The target was a Cyclobacteriaceae protein described as a sensor of an ECF-type sigma factor, possibly just one domain of it.

Target sequence: MAQRPERRPDREKLEAARVAFITNRLSISPDQAEKFWPLYNQYNDNRMDLMKKIHEINKSAEGNLSDTKARELIAERFKIQEELMALEKSFLGSITSVISPAQAFKLSEANRDFTRQLYQMQQRRGGRDN

The site was largely helical, with many charged side chains surrounding exposed leucines and methionines. Facing it was an 86-residue helical minibinder.

Starting binder: MDEMIDLIILIALVLQKRDDTVDEDLEIVKEELKGFSVDDLKFILQIVYYMAEDISQNGSNNPEKRKILDKIMDLLYDEIDKKKKQ

Predicted complex (target, then binder):
Amino acid sequence: MAQRPERRPDREKLEAARVAFITNRLSISPDQAEKFWPLYNQYNDNRMDLMKKIHEINKSAEGNLSDTKARELIAERFKIQEELMALEKSFLGSITSVISPAQAFKLSEANRDFTRQLYQMQQRRGGRDN
Amino acid sequence: MDEMIDLIILIALVLQKRDDTVDEDLEIVKEELKGFSVDDLKFILQIVYYMAEDISQNGSNNPEKRKILDKIMDLLYDEIDKKKKQ
Repeated sequence: MAQRPERRPDREKLEAARVAFITNRLSISPDQAEKFWPLYNQYNDNRMDLMKKIHEINKSAEGNLSDTKARELIAERFKIQEELMALEKSFLGSITSVISPAQAFKLSEANRDFTRQLYQMQQRRGGRDN
Repeated sequence: MDEMIDLIILIALVLQKRDDTVDEDLEIVKEELKGFSVDDLKFILQIVYYMAEDISQNGSNNPEKRKILDKIMDLLYDEIDKKKKQ
């Protein structure tokens, strides 16, 4: 039986850092955070499921692609994109009862800023030698 | 020591390269992914999706970055699927 124990602390550290970063950037209060994170985590899980379907469609288009199959994949991809839009609208409807619309509007920017912070961590580690 | 951070940083660096130069980098990513659990791989995939959203939202729709991003997502999904079958 194989074991994989040694990497759990890294994920937990990064997850905690992301949570702290977004909570701080959006100025989410403790009362808001208690309701916000379960909803946002559920939204992200559902979004990941739909994004996987788009990925599978793009992968199935590799190689020979008949016009009949291409029309099917275009229609299927469009349907999933509509589902993604509906999922986001539903999430924003739910989340704005927990955080303000101004906080919700900044959520995408907060995620992009966290991603940029990861790049900055690399530059500090790799750039020390110059 | 922070192996997941190091891998996420490697992915971010690979996204800055040209599509015709990344094959060896992608093999390194592929091998590194093998050491992660399904839950860890799902977390990495979530970060990759945020990188993808950043590319789309900033109006820098670079086809080279999109191609490399798709290849990274392939590697992640393939490894997740393998580990679920084990």

Every structure and binding outcome here came from computation rather than experiment. Each mutant was built on and compared with the incumbent, the best design so far, and its mutations were carried forward only if it won. Mutations always refer to the binder.

## Mutant 1: F43L/Y49G

F43L/Y49G was predicted to perform far worse than the starting design. Binder F43 had rested against target R11, L14 and E15, and binder Y49 against target M48 and M51. The mutant could not be placed reliably. Losing both rings probably removed useful packing, and glycine may also have loosened the helix.

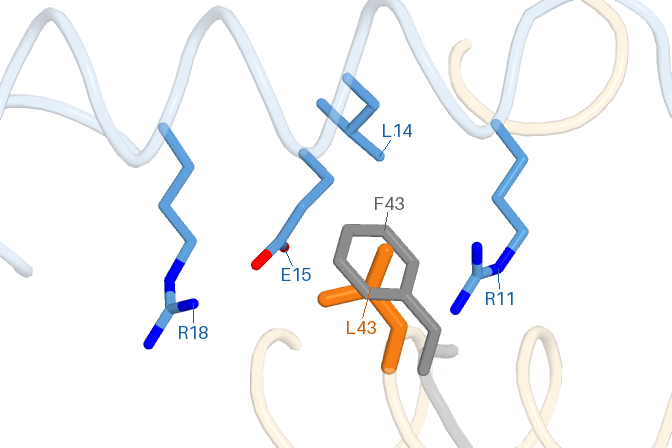
F43L is shown with the old side chain in gray, the new one in orange, and target R11, L14, E15 and R18 in blue. The close-ups each come from a single predicted structure, whose polar contacts are dashed; the discussion ignores those that don't recur across predictions.

## Mutant 2: D54N/M73K

D54N/M73K destabilized the modelled complex. Binder D54 had formed a salt bridge with target R112, which neutral asparagine could not reproduce, while binder M73 had only grazed target H55. No dependable binding arrangement emerged, and the two effects could not be separated.

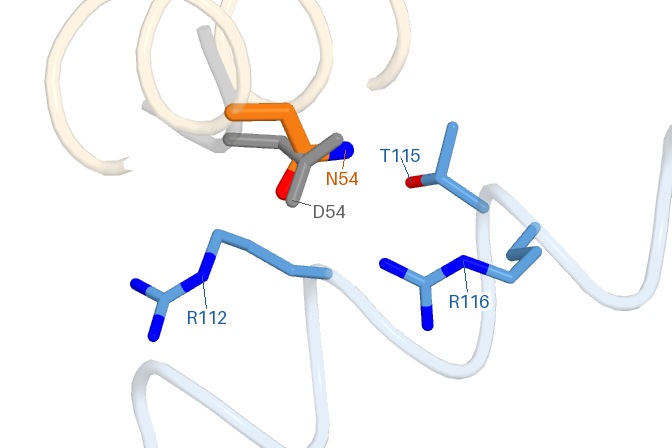
D54N is shown with target R112, T115 and R116.

## Mutant 3: E32D/Y77W

Against the incumbent, E32D/Y77W won on predicted binding, and both mutations were kept. Binder Y77 had touched target K52 and H55; the larger tryptophan retained these and reached target M48. Binder position 32 made no lasting target contact in either form, so the broader ring was the likelier contributor.

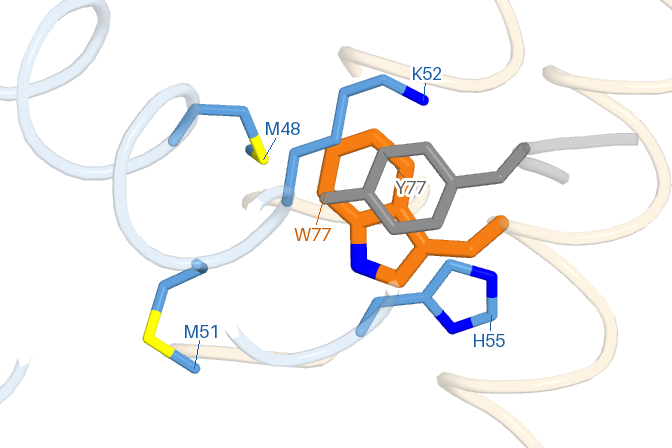
Y77W is shown with target M48, M51, K52 and H55.

## Mutant 4: I47V/D54W

Modelling suggested that I47V/D54W severely hindered recognition of the target. In the incumbent, D54 paired with target R112 and R116, and binder I47 brushed target R18 and L118. The mutant's placement was uncertain, but tryptophan removed the charge and may have been too bulky beside those arginines.

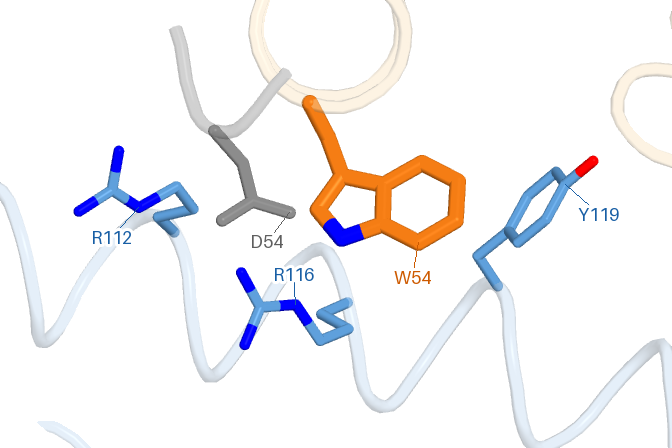
D54W is shown with target R112, R116 and Y119.

## Mutant 5: I9F/A12I

With I9F/A12I, predicted binding improved, making this the incumbent. Binder I9 had contacted target Q122, whereas phenylalanine also reached M121 and R125. Binder A12 had scarcely met target Y119, whereas isoleucine settled against L118, Y119 and Q122. Fuller hydrophobic coverage of this helix apparently outweighed the loss of the salt bridge between binder D54 and target R112.

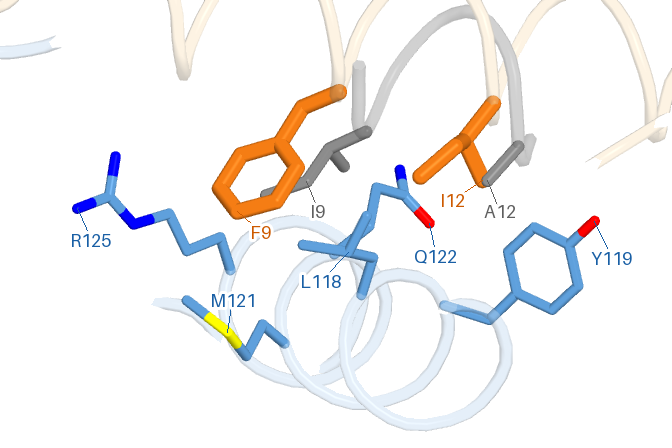
I9F and A12I are shown with target L118, Y119, M121, Q122 and R125.

## Mutant 6: M73I

Under M73I, the computed interaction was favoured, and the mutation was retained. The incumbent's methionine had no steady target contact, but isoleucine sat against target H55, perhaps because a branched, less flexible side chain held its place better. Elsewhere, binder Y49 gained contact with target M48 as binder K42 lost it.

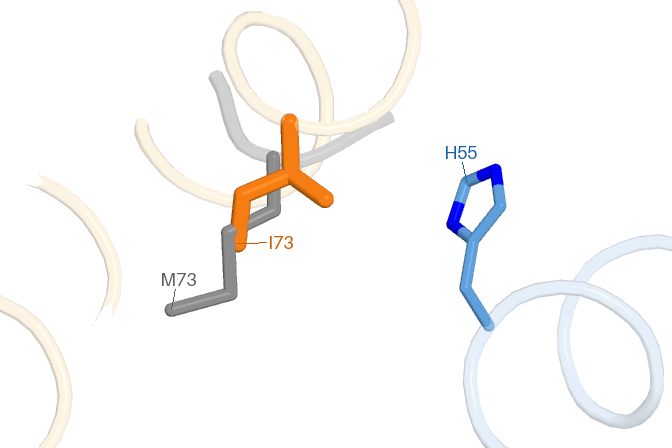
M73I is shown with target H55.

## Mutant 7: D2W/Q46D/E53R/D78Y

D2W/Q46D/E53R/D78Y was predicted to perform worse than the incumbent. Binder D46 gained salt bridges to target R18 and R47, but E53R exchanged its bridge to R47 for a hydrogen bond to target S108. D2W gave up contact with target D10, and D78Y a bridge to target K59. Neither new ring found a steady partner, so the losses plausibly exceeded the gains.

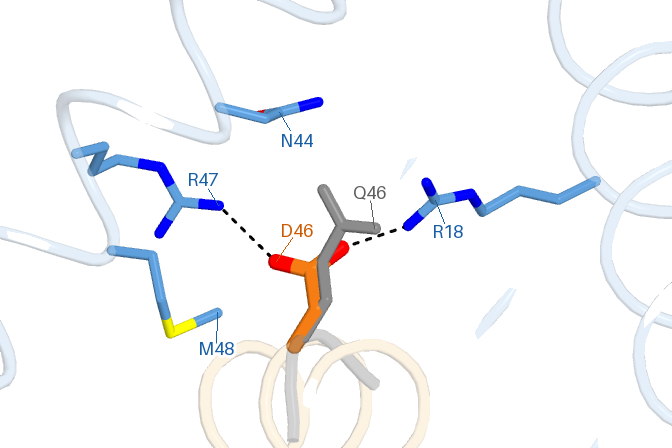
Q46D is shown with target R18, N44, R47 and M48.

## Mutant 8: L45K/Y49F/E53H/D54A

L45K/Y49F/E53H/D54A greatly destabilized the predicted complex, leaving no trustworthy placement. Binder E53 and D54 had formed salt bridges with target R47 and R116, respectively, while binder L45 and Y49 had covered target M48. Removing both acids while putting a charge beside that methionine was probably costly.

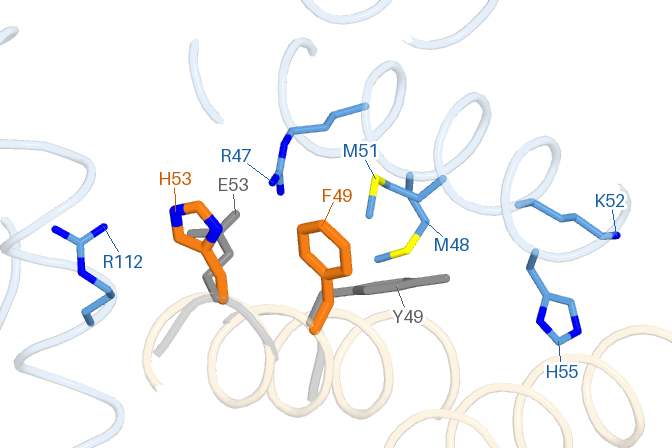
Y49F and E53H are laid onto the earlier design's pose, with target R47, M48, M51, K52, H55 and R112.

## Mutant 9: I47G/I73N

Against the incumbent, I47G/I73N lost on predicted binding. Binder I47 had leaned on target L118, but glycine made no steady contact. At binder position 73, packing against target H55 faded to glancing contact with target M51 and H55. The binder also shifted, consistent with losing hydrophobic support in two places.

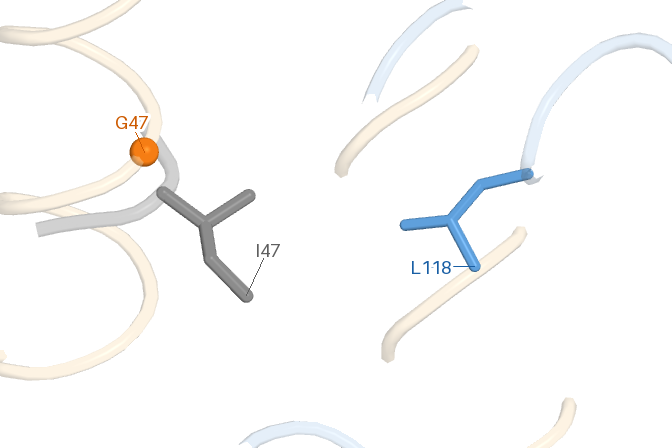
I47G is shown with target L118.

## Mutant 10: D54W/W77Q

The model suggested that D54W/W77Q strongly impaired recognition. Binder W54 still touched target R112, but the aspartate's salt bridge to target R116 was gone, as was binder N58's hydrogen bond to it. Binder Q77 kept target K52 and H55 but lost M48. Both regions probably suffered.

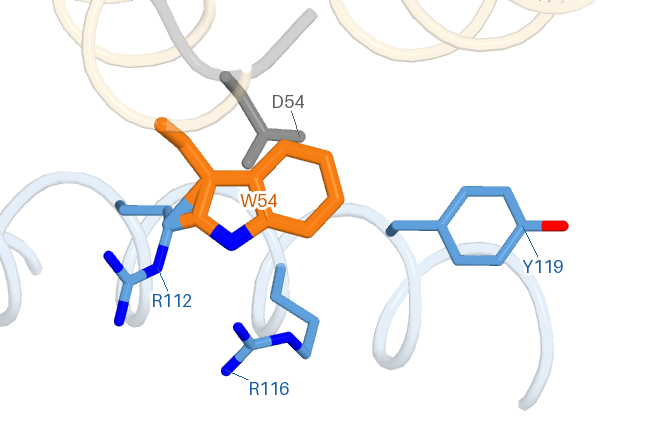
D54W is shown beside target R112, R116 and Y119.

## Mutant 11: E3V/D40Y/F43M/Y49H

For E3V/D40Y/F43M/Y49H, computed binding got worse. Salt bridges from binder E3 to target R8 and from binder D40 to target R11 disappeared, and the binder moved. F43M lost contact with target R11, and Y49H with target M48. The new tyrosine lay against target D10, R11 and L14, apparently without compensating.

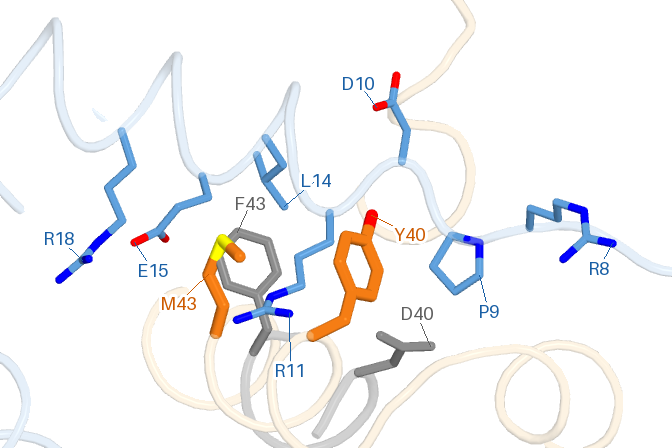
F43M and D40Y are shown with target residues including D10, R11, L14 and E15.

## Mutant 12: M4N

Under M4N, the predicted interaction was disfavoured. Methionine had nestled against target D10, R11 and L14. Asparagine retained only R11, hydrogen-bonding to its backbone. This lone mutation suggested that a long nonpolar side chain was worth more here than a new polar contact.

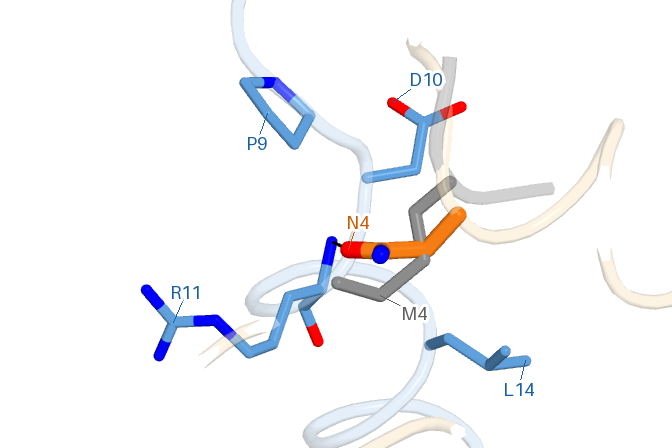
M4N is shown with target P9, D10, R11 and L14.

## Mutant 13: I5W/E53A

I5W/E53A performed worse than the incumbent in the prediction. Tryptophan extended binder position 5 from target L14 to L118 and M121 as well, but alanine surrendered the salt bridge to target R47. Either that charge pair mattered more than the added packing, or the large ring fitted awkwardly.

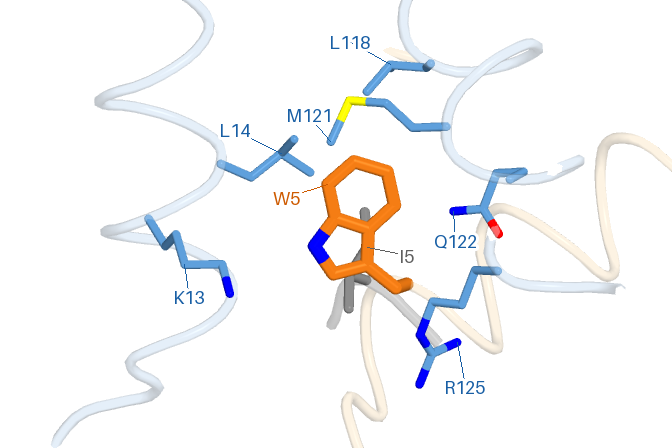
I5W is shown with target residues including L14, L118 and M121.

## Mutant 14: I12V/F43T/Q46T/D78R

The computed outcome of I12V/F43T/Q46T/D78R was a less stable complex. The smaller side chains withdrew: I12V lost target L118, F43T lost target R11 and L14, and Q46T loosened contact with target M48. D78R replaced a salt bridge to target K59 with a nearby like charge, presumably adding repulsion.

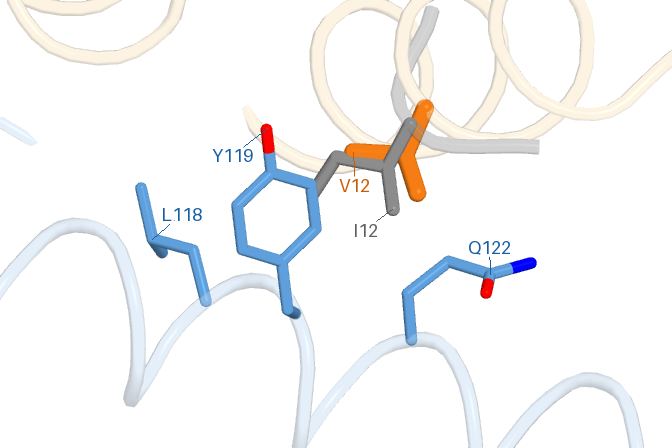
I12V is shown with target L118, Y119 and Q122.

## Mutant 15: L13K/K42R/Y50G/D54I

L13K/K42R/Y50G/D54I beat the incumbent on predicted binding, and all four mutations were kept. Binder K42 had only skimmed target M48; arginine lay against it and formed salt bridges with target D45 and D49. D54I sacrificed the bridge to target R116 but packed along R112, T115 and R116, a reminder that arginine offers a nonpolar stem as well as a charge.

Y50G gave up a hydrogen bond to target Y40 and contact with target N111, while L13K left a faint contact with target Q122 unchanged. The arginine and isoleucine were plausible sources of the gain, though neither was tested alone.

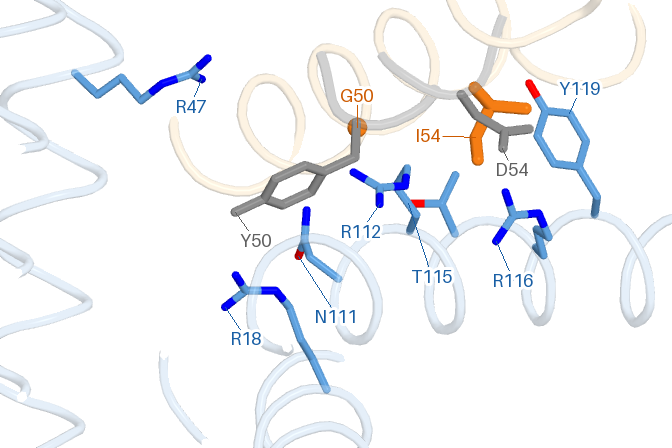
D54I and Y50G are shown with target residues including N111, R112, T115 and R116.

## Mutant 16: W77M

Modelling indicated that W77M hindered recognition. Methionine preserved contact with target K52 and H55 but missed M48, as tyrosine and glutamine had. Binder I47 also lost target L14. This isolated mutation supported the inference that tryptophan's reach mattered.

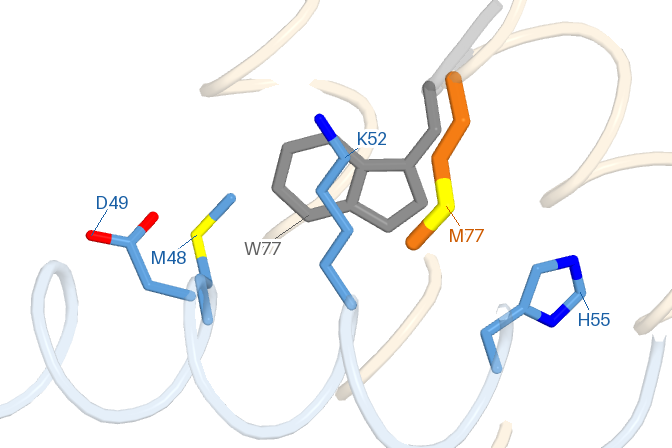
W77M is shown with target M48, D49, K52 and H55.

## The resulting design

Mutant 15 was the best overall, with far better predicted binding than the start and a confidently modelled interface. It carried I9F/A12I/L13K/E32D/K42R/Y50G/D54I/M73I/Y77W.

Final binder: MDEMIDLIFLIIKVLQKRDDTVDEDLEIVKEDLKGFSVDDLRFILQIVYGMAEIISQNGSNNPEKRKILDKIIDLLWDEIDKKKKQ

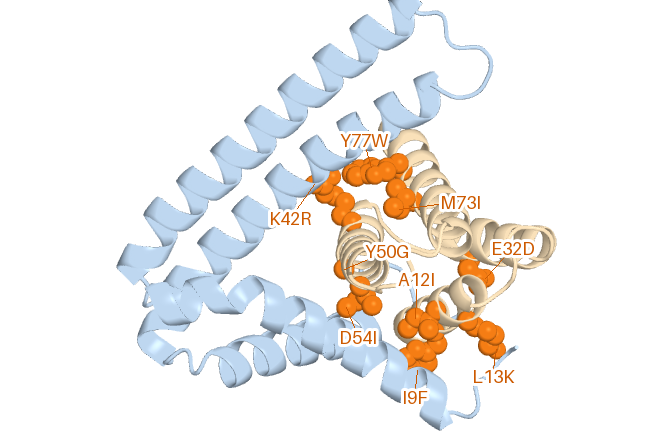
The final complex is shown with the target in pale blue, the binder in pale orange, and side chains differing from the start as orange spheres.

The predictions favoured substantial nonpolar side chains across this charged site. Binder M4 and F43 covered target R11 and L14, while binder F9 and I12 covered the target helix from L118 to R125. Binder L45, Y49 and W77 gathered around target M48, and binder I73 met target H55. Single mutations gave the clearest support to methionine at 4, isoleucine at 73 and tryptophan at 77. Binder position 54 accommodated aspartate or isoleucine, whereas asparagine, alanine and tryptophan appeared only in losing combinations.

Around that packing, the predictions favoured complementary charges: binder R42 facing target D45 and D49, and binder D6, D40, D74 and D81 facing target R125, R11, K59 and K52, respectively. They argued against shrinking the hydrophobic anchors or making them polar, adding rings with nothing to rest on, removing the acid at binder position 53, and placing a positive charge near target K59, although most of these warnings came from mutations tested together.